The target was the nucleoid-associated protein NMS_2522 from Flavobacteriaceae.

Target sequence: MLGDMMGMMGKLKETQQKVEDTKKRMSTVLIDEKSSDGLINITVTADRQIKTIEIADELLEDKEQLEDYLILNLNKALNRASEIYDKEVAAVASEGMPNIPGMDMFK

Starting nanobody sequence, numbered sequentially: EVQLVESGGGLVQPGGSLTLSCAASGSLDNAVFLAWYRQAPGKKRELVAGILFGDVIKYMDSVKGRFTISRDNAKNSVYLQMNSLRAEDTAVYYCTALVADEELGKVPLYWGQGTLVTVSS

This is the structural model for those sequences.
């Protein structure tokens, strides 16, 4: 078929470039994680760099409470970042793959 | 052309650990997909863990947190660390690689012969 004239090698090289481009883009994707009471707001990138931490004055009154809020919300933000990163990169990578059993795991 | 040889299987108690190794006869530098599959008696072969384009790692749900896939390019090897083993993990485990072969102009999918893991009291 004329639409299938690109060889497997060329398709994989193109996919590799798309994967690298997607990884670079992840450093610009921002994720905001705010506690349910609004007392802390954390911004990270999808490639797991912490950009900002905004803390309400109320939390500054209790060191242990602040530490607990930081641990909880930083972990939540970083886990969300990892989920977005993995989903975006896996989608691009799997699109260029041949039919292999179980490849749906990456979609 | 690449040959894959698995080792490290055996009999282990529930809760135990095993490390599976897969040695390749050639370079895995051009491998776009490295994986472990398993096949239990009477069941279809299933993907356990894979590395896609050297960076994207995924696990089947039932092994997440217990199994770790890794590779050592210097040794042309792929590993599966299996912890907290359960009876349901009993299967023949196969190493798999999708490697670009410039001489053939193809990207063949290679399979190893399998190594048996038995988890039993």
């Amino acid at each position: 078929m004329l639409g299938d004239m690109m060889g497997m090698m060329g398709k994989l090289k193109e996919t590799q470039q798309k994967v690298e481009d997607t990884k670079k883009r992840m450093s610009t994707v921002l994720i905001d994680e705010k506690s349910s009471d609004g007392l802390i707001n954390i911004t990270v990138t999808a490639d797991r760099q912490i950009k900002t931490i905004e803390i309400a004055d109320e939390l500054l009154e209790d060191k242990e409470q602040l530490e607990d809020y930081l641990i909880l919300n930083l972990n939540k933000a970083l886990n969300r970042a990892s989920e977005i990163y993995d989903k975006e990169v896996a989608a691009v990578a799997s699109e260029g793959m041949p039919n292999i059993p179980g490849m749906d795991m990456f979609k | 052309e690449v040959q894959l040889v698995e080792s490290g299987g055996g009999l282990v108690q529930p809760g135990g650990s095993l490390t599976l190794s897969c040695a390749a006869s050639g370079s895995l530098d051009n491998a776009v997909f490295l994986a472990w599959y398993r096949q239990a008696p009477g069941k279809k072969r299933e993907l356990v863990a894979g590395i896609l384009f050297g960076d994207v790692i995924k696990y089947m749900d039932s092994v997440k947190g217990r199994f770790t896939i890794s590779r050592d390019n210097a040794k042309n090897s792929v590993y599966l660390q299996m912890n907290s083993l359960r009876a349901e993990d009993t299967a023949v485990y196969y190493c798999t690689a999708l490697v670009a072969d410039e001489e053939l102009g193809k990207v063949p999918l290679y399979w190893g012969q399998g190594t048996l893991v038995t988890v039993s009291s």

All structures and effects on binding were computed rather than measured.

The first variant combined V32L, D55F and A100F in the nanobody and was strongly disfavored by the calculation. In the parent, D55 in CDR2 formed a salt bridge with target K23 and a hydrogen bond with target Y85, neither of which phenylalanine can supply. The variant could not be placed reliably on the target, however, so the cause remained uncertain. The starting design was kept.

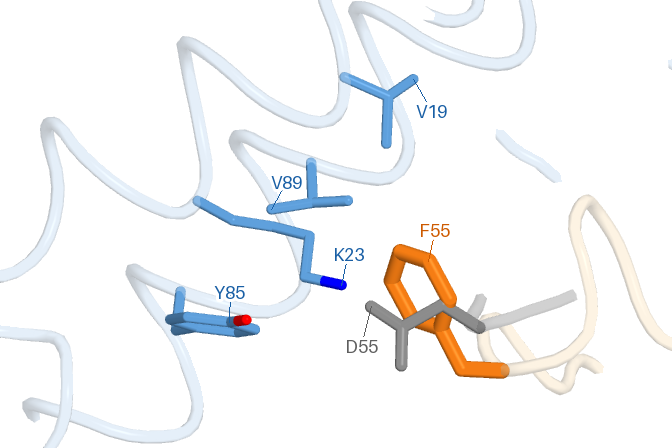
D55F is shown with the old side chain in gray, the new one in orange, and target V19, K23, Y85 and V89 in blue. Throughout, dashed lines are the polar contacts of just the one model drawn; the text follows the consensus of the predictions, so the two can differ.

Made alone, A100F was predicted to boost binding. The alanine in CDR3 had reached only target M9, whereas phenylalanine also lay against L12 and K13 of the same helix, probably burying more nonpolar surface. This variant became the parent.

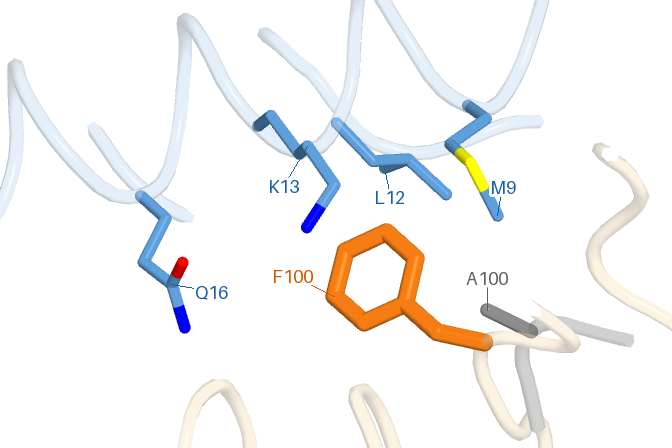
A100F is shown beside target M9, L12, K13 and Q16.

With K58R and G105D, the modelled interface improved, and both were carried forward. Arginine in CDR2 preserved the lysine's contacts with target M105 and F106 and added a salt bridge to target D86. Binder position 105 only grazed target M9 before and after, making arginine's longer reach the likelier explanation, although neither substitution was tested alone.

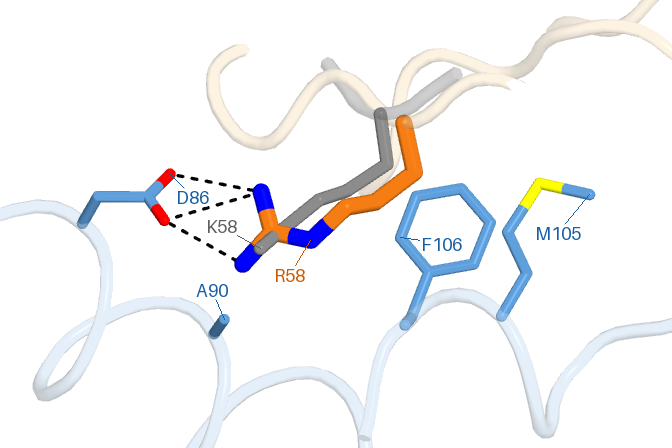
K58R is shown with target D86, A90, M105 and F106.

The pair L52M and D101W was expected to hurt and was not retained. Leucine in CDR2 had contacted target A93, M97 and F106; methionine gained target S94 and M103 but gave up F106. Tryptophan, replacing an aspartate at the margin of the interface, found no stable partner. Looser packing around target F106 or an exposed aromatic ring could have contributed.

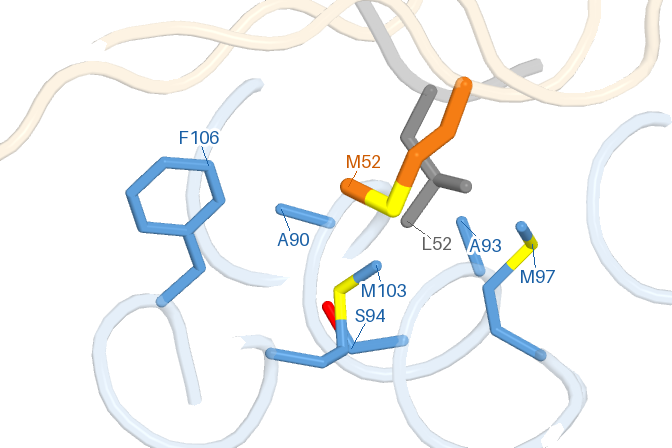
L52M is shown among target A93, S94, M97, M103 and F106.

Together, F33M, E102G and D105V were predicted to diminish binding sharply, leaving the parent in place. F33 in CDR1 had rested against target I100, M103 and F106, of which methionine kept only I100. Glycine removed the salt bridge between E102 and target K13, and valine made no lasting contact. Hydrophobic packing and a charge pair were thus lost at once.

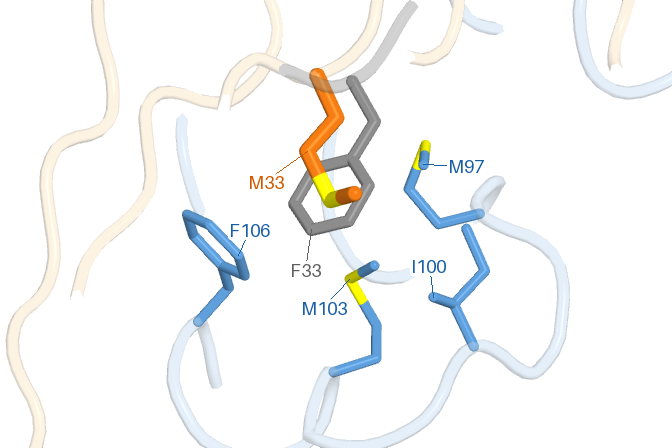
F33M is shown with target M97, I100, M103 and F106.

A variant bearing F53W and F100V was disfavored by the calculation and set aside. Tryptophan in CDR2 gained contact with target L12 and a hydrogen bond to the backbone of target A93, but lost target M97. Valine reached only target M9, where F100 had spanned M9, L12, K13 and Q16. Reduced coverage of that helix may have outweighed anything the tryptophan added.

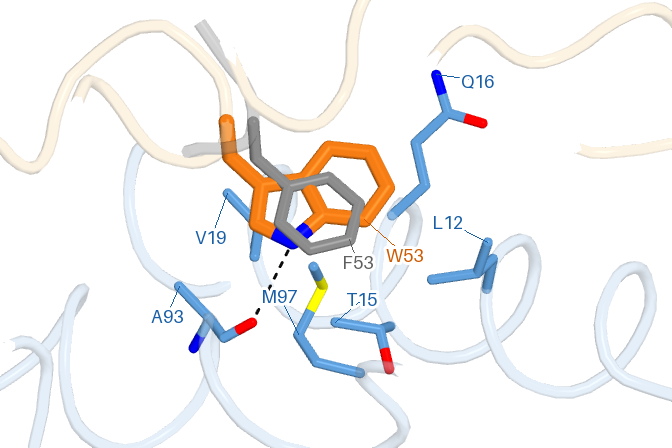
F53W is shown with target L12, T15, Q16, V19, A93 and M97.

The combination of R58K, F100S and D105G was predicted to be severely damaging and was discarded. Lysine lacked the salt bridge to target D86, and the small, polar serine merely brushed target M9. Glycine, like the aspartate before it, remained peripheral. In effect, the variant undid both earlier gains.

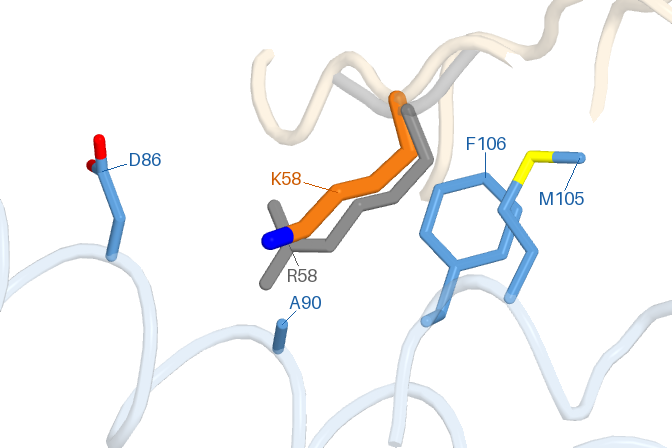
R58K is shown beside target D86, A90, M105 and F106.

When F53I and D101F were introduced, the modelled interface deteriorated, and neither was kept. F53 had touched target T15, Q16 and V19 on one helix as well as target A93 and M97; isoleucine here held only Q16. F101, like the earlier tryptophan, settled against nothing on the target and so offered no evident compensation.

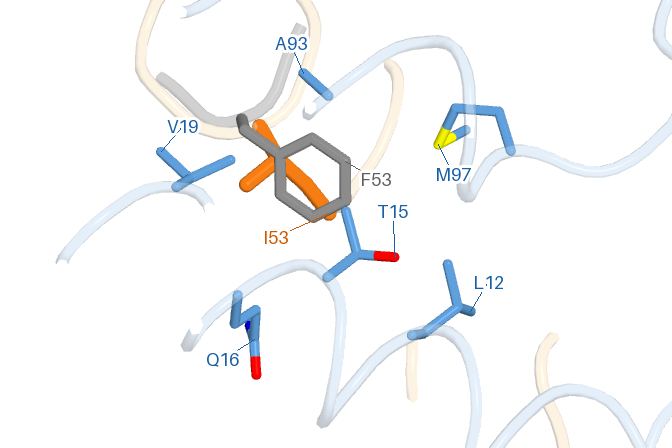
F53I is shown with target T15, Q16, V19, A93 and M97.

The substitutions G50F, I51A and F100E were expected to hurt considerably and were dropped. Glutamate made only glancing contact with the largely nonpolar patch that F100 had covered, and A51 lost a marginal contact. The new ring at binder position 50 met target M103 and F106, while binder F33 and L52 both lost F106, suggesting that the added bulk displaced existing packing.

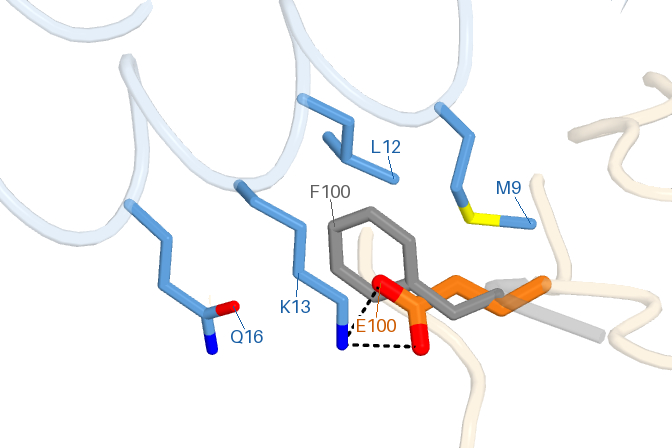
F100E is shown beside target M9, L12, K13 and Q16.

Pairing G50L with F53I was predicted to diminish binding, so the parent stood. Isoleucine contacted target L12, T15, Q16 and A93 but lost V19 and M97. Leucine engaged target M103 and F106, binder F33 lost both, and the nanobody shifted on the target. A side chain at position 50 again appeared to compete with F33.

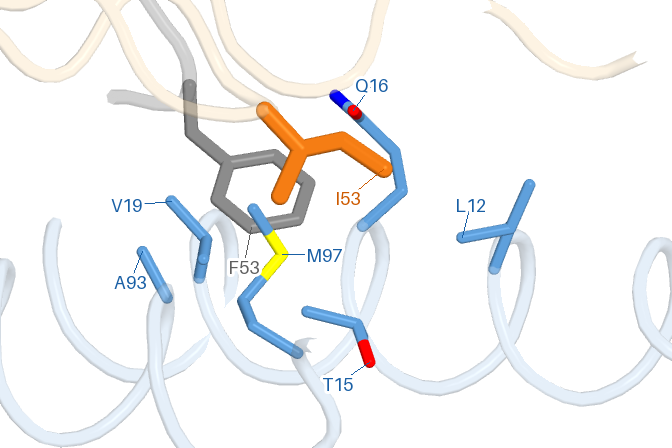
F53I is shown among target L12, T15, Q16, V19, A93 and M97.

A variant with F53I, Y59L and F100M was favored by the calculation and became the parent. This time isoleucine retained target T15, Q16, V19 and M97. Methionine covered target M9 and L12, and binder position 59 stayed at the edge of target M105. The substituted residues gained no contacts, so they did not readily explain the result. Their neighbors may have fitted better, since binder F33 gained target M97 and binder L52 gained target S94.

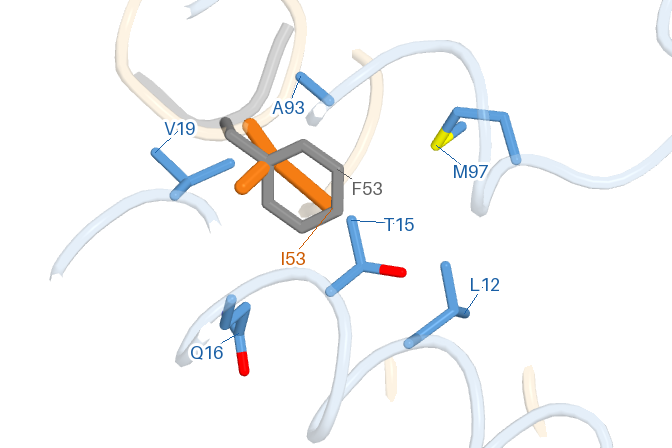
F53I is shown beside target T15, Q16, V19, A93 and M97.

The set L59Y, V99I and L104R was predicted to be tolerated, with no appreciable change, and the parent was retained. Tyrosine skimmed target M105 as leucine had, and neither CDR3 position engaged the target steadily before or after. This suggested that Y59L had contributed little to the preceding gain.

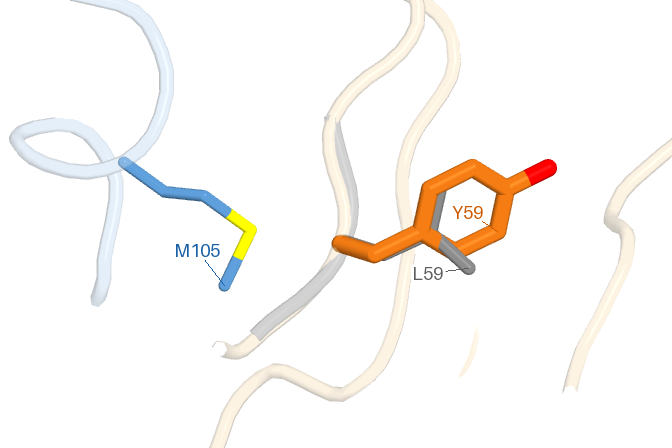
L59Y is shown next to target M105.

With G50L, L52G and E102D, the modelled interface deteriorated markedly, and the variant was rejected. Glycine gave up all of the packing of L52 against target A93, S94, M97, M103 and F106. L50 reached the last two, but binder F33 again lost F106. The shorter aspartate kept the salt bridge to target K13 without the glutamate's packing against M9 and K13.

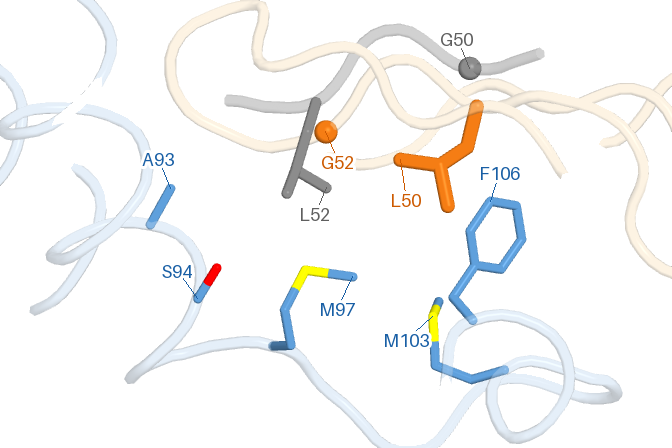
L52G and G50L are shown with target A93, S94, M97, M103 and F106.

Combining I51L, I53F and D101F was expected to hurt, and the parent was unchanged. Phenylalanine at position 53 exchanged target V19 for A93, while positions 51 and 101 remained marginal. Nearby, binder G54 lost a backbone hydrogen bond to target K23, and binder E102 lost contact with target M9. These indirect losses may have mattered, but no single substitution could be blamed.

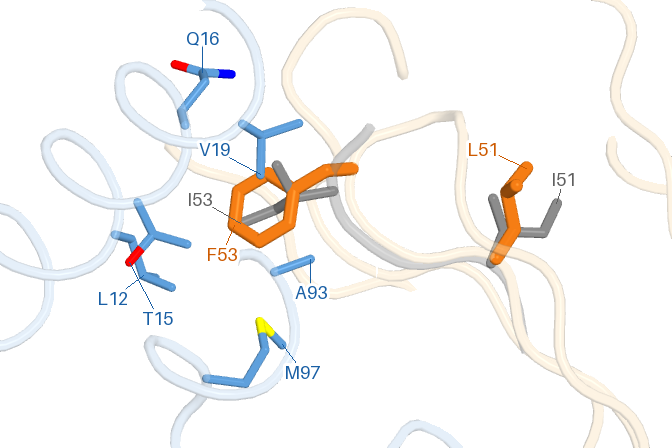
I53F and I51L are shown with target T15, Q16, V19, A93 and M97.

The variant carrying I53S, R58F and V107L was strongly disfavored by the calculation and was not adopted. Serine traded the isoleucine's packing for a hydrogen bond to target Q16. Leucine kept target M8 but lost M9 and L12. F58 spread across target A90, A93, S94, M103 and F106 without the salt bridge to D86, and the nanobody moved. The new hydrophobic contacts apparently could not offset the losses.

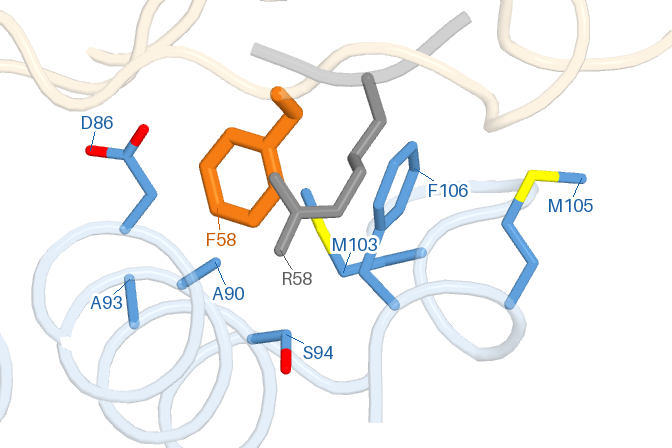
R58F is shown among target D86, A90, A93, S94, M103, M105 and F106.

On its own, F33M was predicted to diminish binding greatly, and F33 was kept. Methionine still touched target M97 and I100 but no longer reached M103 or F106. A broad, rigid ring probably filled this hydrophobic cluster in a way that a slender, flexible chain could not.

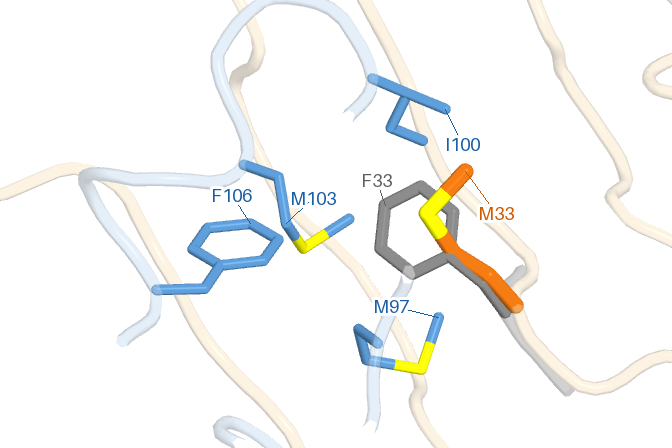
F33M is shown beside target M97, I100, M103 and F106.

The single substitution R58I was predicted to be highly damaging and was not carried forward. Isoleucine contacted target M103 and F106 but lost target M105 and the salt bridge to D86, while binder F33 lost target F106. Arginine seemed to suit this site because it offers both a long aliphatic stem and a terminal charge.

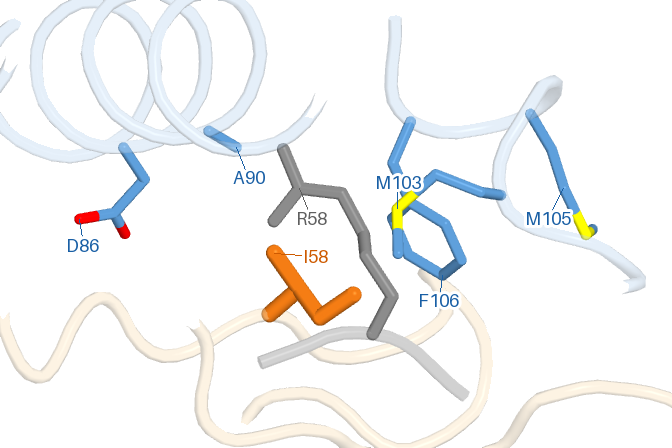
R58I is shown with target D86, A90, M103, M105 and F106.

The best design therefore carried F53I, K58R, Y59L, A100M and G105D. It was predicted to bind far better than the starting nanobody, and its interface was modelled with confidence.

Final sequence: EVQLVESGGGLVQPGGSLTLSCAASGSLDNAVFLAWYRQAPGKKRELVAGILIGDVIRLMDSVKGRFTISRDNAKNSVYLQMNSLRAEDTAVYYCTALVMDEELDKVPLYWGQGTLVTVSS

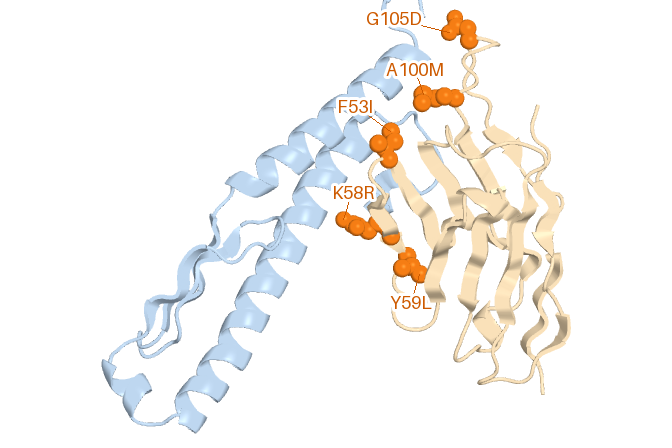
The final complex is shown with the target in pale blue, the binder in pale orange, and side chains that differ from the start as orange spheres.

The predictions favored a binder that covered the hydrophobic cluster of target M97, I100, M103 and F106 with an aromatic F33 and an aliphatic L52, flanked by an R58 able to reach target D86. Single substitutions supported F33 and R58 most directly. Framework Y37 and L47 also contacted this end of the target but were never varied.

Along the target helix from M8 to K23, the calculation favored a sizeable nonpolar side chain, phenylalanine or methionine, at binder position 100. Evidence from combined substitutions also supported a hydrophobic residue at 53, whose best identity seemed to depend on its neighbors, valine at 107, and glutamate at 102 opposite target K13.

The changes to avoid, according to the predictions, were those that removed the ring at 33 or the charge at 58. Variants that shrank position 52 or 100, added bulk at G50, or placed an aromatic residue at 101 were also disfavored, though always alongside other substitutions. New contacts generally brought no predicted benefit when established packing was lost with them.